# Nanobody variants against a DUF2007 domain-containing protein

The target is a DUF2007 domain-containing protein from Bacteroidota.

Target sequence: MSNWNSVFKTSIQHQAEIVKDVLLDNNIEAVLLNQKDSSYHFGSMEVKVEQSNVIKALKIIGDLDFS

Starting nanobody, with residues numbered sequentially along the chain: EVQLVESGGGLVQPGGSLRLSCAASGFTFSNYFMSWVRQAPGKGLEWIGTIYGEGITFYNPSLKSLVTISRDNSKNTLYLQMNSLRAEDTATYYCAADRVFVAGSDVELLDYWGQGTTVTVSS

Folding the sequences together gives this model.
């Protein structure tokens, strides 16, 4: 079984969707997960990849400019 | 239980250099993304950069030429080297940690924060 690791976290769903799409375009399988805060019911979005792809994914993500 | 303690701040002249340290405890340091974030007086938080593992480093593009982030996993210590300091680099500098990479535009999502160390660049 593969180990899935979060490589990106954001409060903005659009950013998480861009990251997922860019990783898929680079042949890295990625999933987008919603993570809820129990106190306020807001979500942070996480993008996960298989452990073998973590370093490659991080290099791709690091080249994106989210300002 | 988790603690991040910054040190090394102070008064420095324009053009000077300064090295900040962040001592970490209460978690497995080598497994965390470590970040430097700063806040100038009256301004919002500005991400400086993030380091993972033994040296995978991500920088704010506007600051990349001025700063170097490093870590010593054997000492649980994060470092920020700043060179050619200018008045606009006056700020409180924070050490922060997360298990996950957090976008520089979203630094408020970082799980753990230090109390900050103040750097003043003035002639």
């Amino acid at each position: 079984m593969s180990n899935w690791n979060s490589v990106f976290k954001t409060s903005i769903q659009h950013q998480a969707e861009i990251v997922k799409d860019v990783l898929l375009d680079n042949n890295i399988e990625a999933v987008l997960l919603n993570q809820k805060d129990s106190s306020y019911h807001f979500g942070s979005m996480e993008v996960k990849v298989e452990q073998s792809n973590v370093i490659k994914a991080l290099k791709i993500i690091g080249d994106l400019d989210f300002s | 239980e988790v603690q991040l303690v910054e040190s090394g701040g102070g008064l420095v002249q324009p053009g000077g250099s300064l090295r900040l340290s962040c001592a970490a405890s209460g978690f497995t340091f080598s497994n965390y993304f470590m970040s430097w974030v700063r806040q100038a007086p009256g301004k919002g938080l500005e991400w400086i950069g993030t380091i993972y593992g033994e040296g995978i480093t991500f920088y704010n593009p506007s600051l990349k030429s001025l700063v170097t982030i490093s870590r010593d996993n054997s000492k649980n210590t994060l470092y920020l080297q700043m060179n050619s300091l200018r008045a606009e680099d006056t700020a409180t500098y924070y050490c922060a940690a997360d298990r996950v990479f957090v976008a520089g535009s979203d630094v408020e999502l970082l799980d753990y924060w230090g109390q900050g160390t103040t750097v003043t660049v003035s002639s």

Every structure and binding effect described here is computed, and none is measured.

## The CDR3 and CDR2 loops

Round 1 changes L to F at position 109, in the nanobody's CDR3 loop. Per the model, binding drops relative to the starting design, which remains the current lead. L109 rests against target K9, T10 and S11, and its backbone hydrogen bonds to K9. With phenylalanine, the nanobody has no reliable placement on the target, perhaps because a rigid ring fits this spot poorly.

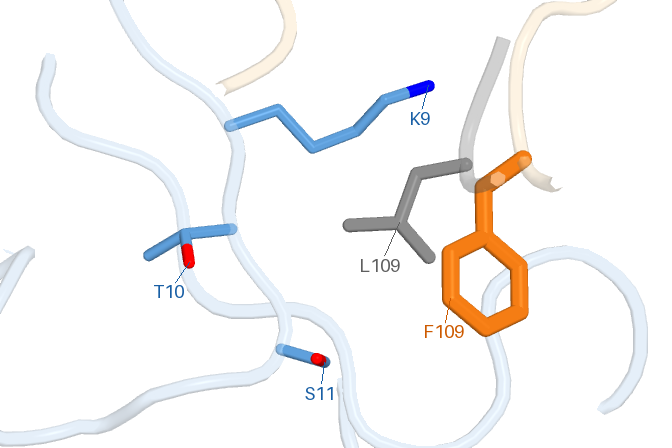
L to F at position 109, with the old side chain in gray, the new one in orange, and target K9, T10 and S11 in blue. Dashes in these pictures mark polar contacts in a single prediction; the discussion ignores those that don't recur across predictions.

Round 2 tries Y to N at position 52, in CDR2. Bearing this replacement, the nanobody is predicted to bind less strongly. Y52 lies against L58 on a target helix, whereas the variant's position is uncertain. Short, polar asparagine probably covers that leucine less well than a ring does.

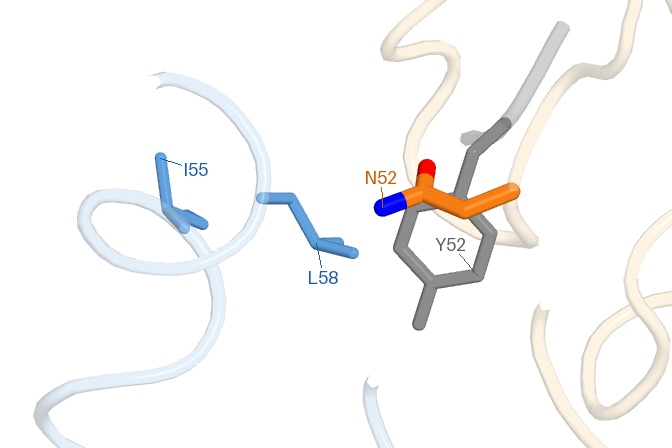
Y to N at position 52, beside target I55 and L58.

Round 3 puts F to T at position 101 into the current lead, and modelled binding loosens. In CDR3, F101 touches target F8 and I61 and makes a backbone-to-backbone hydrogen bond with K9. No dependable complex emerges for the variant. Threonine has the same backbone groups, so the likely cost is lost hydrophobic bulk.

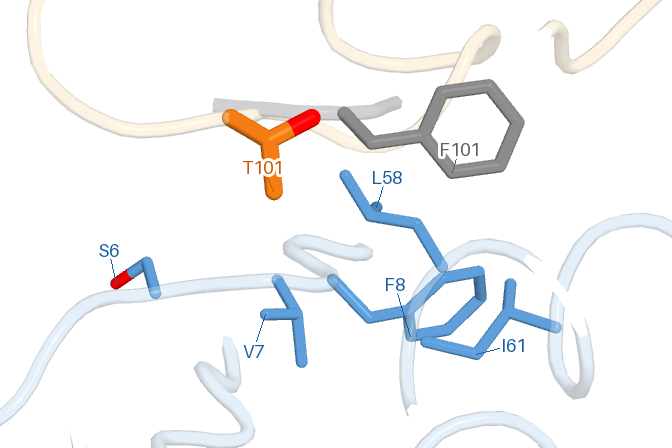
F to T at position 101, among target S6, V7, F8, L58 and I61.

## Around target T10 and S11

Round 4 is D to L at position 106, in CDR3, and frankly the prediction looks like a step backward. D106 hydrogen bonds to target T10 and S11, including the backbone of S11. Leucine's side chain cannot make such bonds, which may be why the variant has no clear binding arrangement.

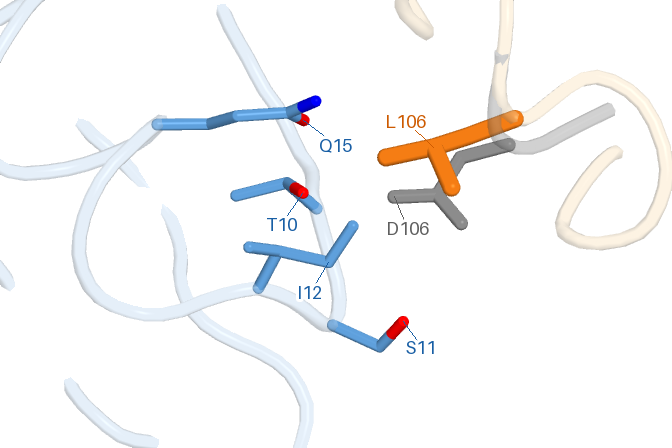
D to L at position 106, near target T10, S11, I12 and Q15.

Round 5 tries D to Y at position 106. Computed binding moves downward from the current lead, and the placement is again unreliable. Tyrosine can hydrogen bond, but its hydroxyl sits at the far end of a large ring. Target T10 and S11 seem to prefer a compact acceptor such as aspartate.

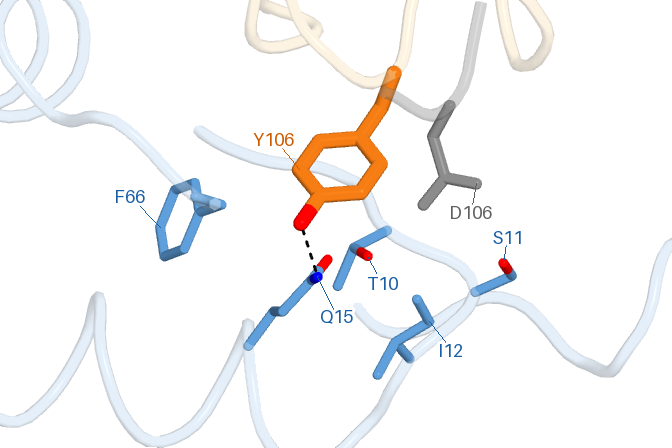
D to Y at position 106, near target T10, S11, I12, Q15 and F66.

## The helix face at target L58

Round 6 changes F to P at position 58, in the nanobody's CDR2. With proline there, the nanobody is expected to hold the target less tightly. Its F58 lies across target L58 and G62, where glycine's lack of a side chain leaves room for a ring. The variant's contacts are uncertain, but proline removes that ring and may also distort the backbone.

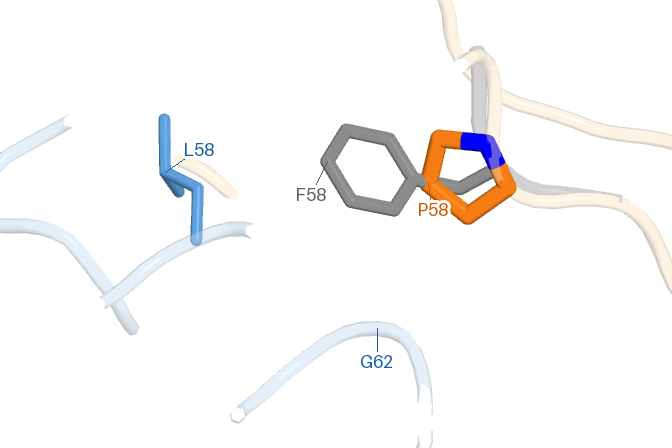
F to P at position 58, with the variant laid onto the earlier design's pose beside target L58 and G62.

Round 7 introduces F to D at position 33, in CDR1, which weakens predicted binding. F33 also leans on target L58, and the variant cannot be placed with confidence. Burying a charge against a leucine is generally costly, a plausible explanation here.

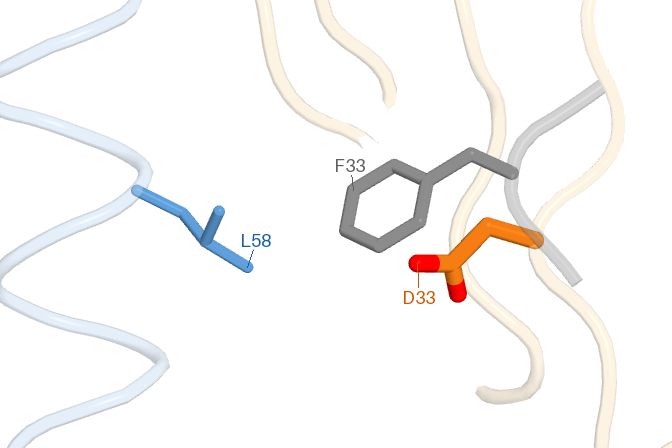
F to D at position 33, next to target L58.

## Target K9 and the helix

Round 8 is D to E at position 98, in CDR3, and in the model it looks like a setback. D98 forms a salt bridge with target K9, while the glutamate version yields no trustworthy complex. The charge is unchanged, so side chain length appears to matter.

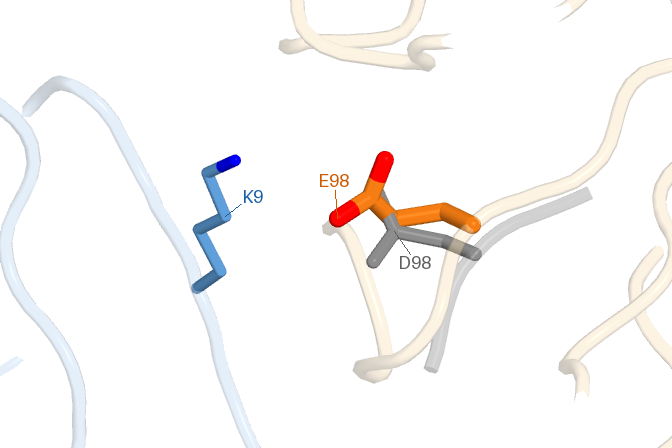
D to E at position 98, next to target K9.

Round 9 changes I to L at position 56, in CDR2. Predicted binding rises, and this variant becomes the current lead. I56 touches target I55, whereas L56 meets L58 and K59, a turn farther along the helix. The two side chains are isomers, which suggests that leucine's more distant branch point simply fits this surface better.

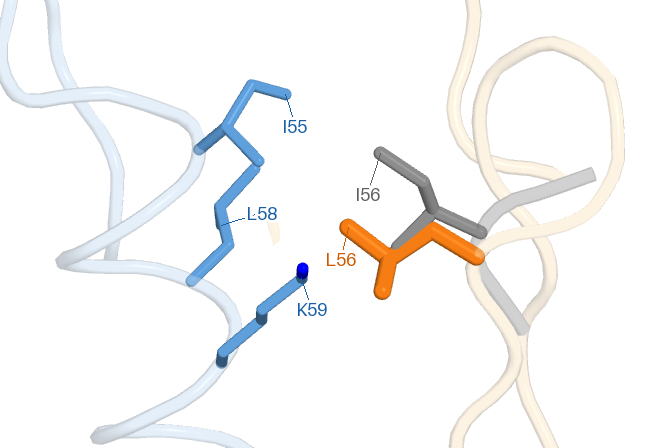
I to L at position 56, alongside target I55, L58 and K59.

Round 10 tries D to G at position 111, in CDR3. Carrying this replacement, the nanobody binds less strongly in the model, so D111 stays. Like D98, it forms a salt bridge with target K9, while glycine makes no lasting contact with the target. The lost charge pairing is the likely cause, and a floppier loop may add to it.

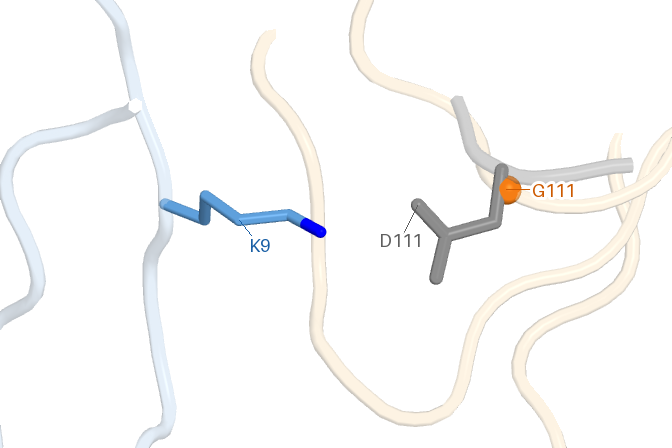
D to G at position 111, next to target K9.

## CDR3 along the target's tail and strand

Round 11 builds S to N at position 105 into the current lead, leaving predicted binding about the same. S105 hydrogen bonds to target Q15 and, through both its side chain and its backbone, to the backbone of F66. N105 keeps the side chain bonds and nestles against target F66 and S67, but loses the backbone pairing. These changes may cancel out, and the lead keeps serine.

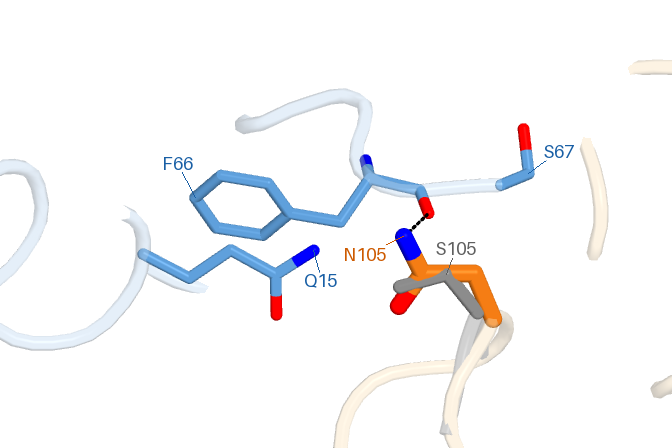
S to N at position 105, with target Q15, F66 and S67.

Round 12 is V to T at position 100. The prediction looks like an improvement, and T100 joins L56 in the current lead. V100 sits against target S6, F8 and K9 without hydrogen bonding. T100 still touches S6 and K9, and adds hydrogen bonds to the S6 side chain and the backbone of S6, V7 and F8. The bond from the nanobody's L109 backbone to target K9, seen in the starting design, also returns.

Threonine is close to valine in shape, with a hydroxyl in place of a methyl. It probably helps by satisfying polar groups on the target strand without needing more room.

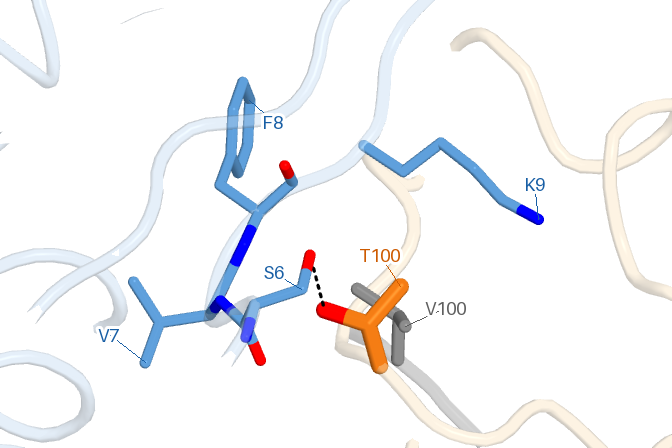
V to T at position 100, along target S6, V7, F8 and K9.

Round 13 changes F to L at position 101. According to the model, binding moves upward, and L101 is carried forward. The backbone bond to target K9 survives, while the side chain trades target F8 and I61 for L58. Read alongside the threonine in round 3, this suggests that the position needs a sizeable hydrophobic group, though not necessarily a ring.

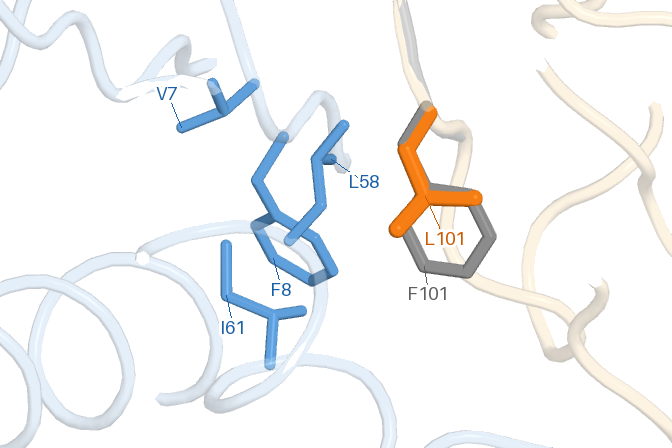
F to L at position 101, among target V7, F8, L58 and I61.

Round 14 tries L to Y at position 109. With tyrosine, the nanobody is predicted to bind more weakly, so the lead is unchanged. In the current lead, L109 contacts target K9, T10, S11 and S44, with a backbone hydrogen bond to K9. Y109 gives all of this up and touches target F42 instead.

The effects spread through CDR3. Nanobody G104 and S105 lose their backbone pairing with target F66, and S105 loses its bond to Q15. In exchange, nanobody L101 touches target F8, and A103 and D106 gain a contact and a hydrogen bond, respectively, with target T10. As with phenylalanine, a ring seems hard to accommodate here.

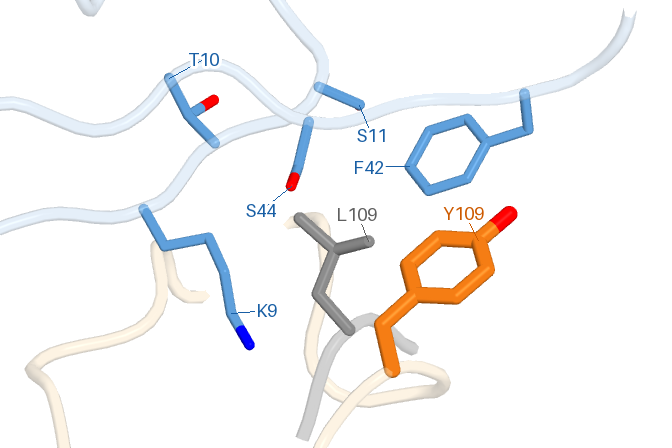
L to Y at position 109, with target K9, T10, S11, F42 and S44.

Round 15 makes the reverse replacement T to V at position 100, which loosens computed binding. Valine lies against target S6, V7, F8 and K9 but lacks threonine's hydrogen bonds. This supports the idea that the hydroxyl is what counts, and T100 stays.

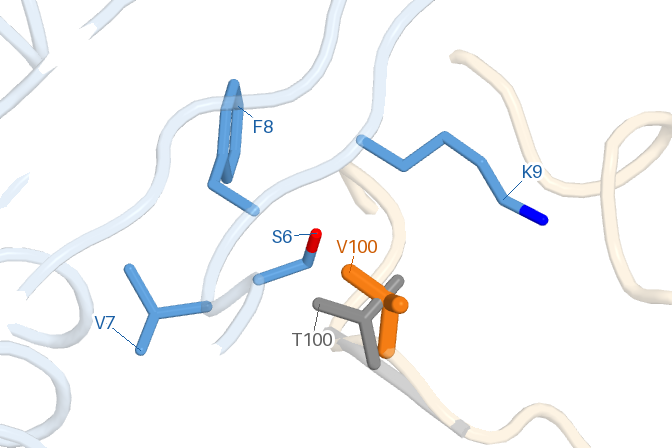
T to V at position 100, along target S6, V7, F8 and K9.

## The CDR1 loop

Round 16 is N to D at position 31, and honestly the prediction looks like a wash. Neither residue makes a consistent contact with the target, so the added charge presumably has little to act on. The lead keeps N31.

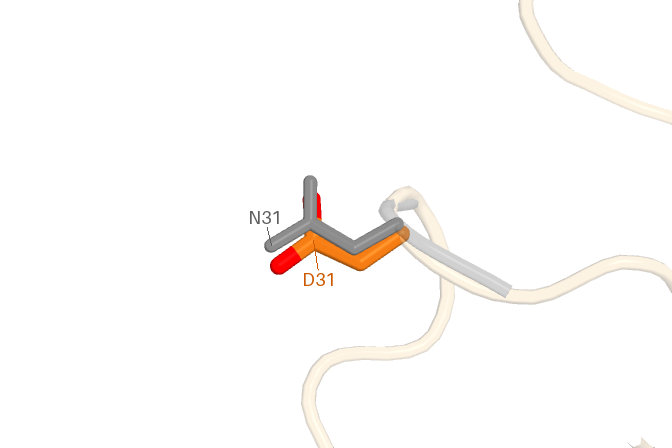
N to D at position 31, with no target residue close enough to be drawn.

## What this target wants from a binder

The best design overall comes from round 13 and combines I to L at position 56, V to T at position 100 and F to L at position 101. It is predicted to bind far better than the start, and its interface is modelled with confidence.

Final nanobody: EVQLVESGGGLVQPGGSLRLSCAASGFTFSNYFMSWVRQAPGKGLEWIGTIYGEGLTFYNPSLKSLVTISRDNSKNTLYLQMNSLRAEDTATYYCAADRTLVAGSDVELLDYWGQGTTVTVSS

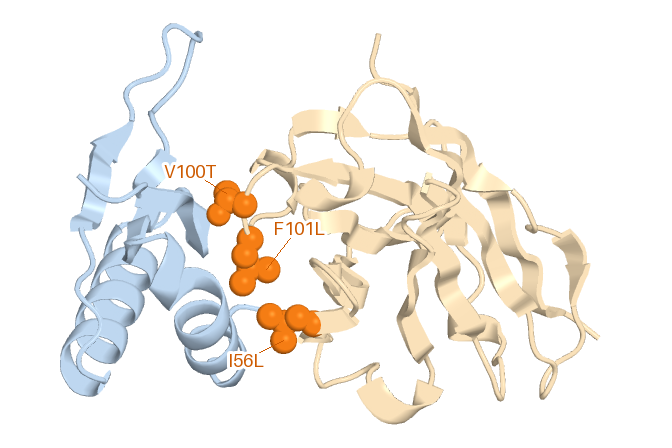
The whole final complex, with the target in pale blue, the nanobody in pale orange and the side chains that differ from the start as orange spheres.

On the helix, the predictions favor a hydrophobic cover over target L58. The nanobody supplies it with rings at positions 33, 52 and 58 and leucines at 56 and 101.

Along the strand, they favor short polar side chains. Nanobody D98 and D111 pair with target K9, T100 hydrogen bonds to target S6 through F8, and D106 engages target S11 just beyond the strand. Leucine is the preferred residue among those tried at position 109, while serine and asparagine serve about equally at 105.

The predictions argue against small polar or charged residues at positions 33, 52 and 101, proline at 58, bulky residues at 106 and rings at 109. They also discourage lengthening the acid at 98, removing the one at 111, or dropping the hydroxyl at 100.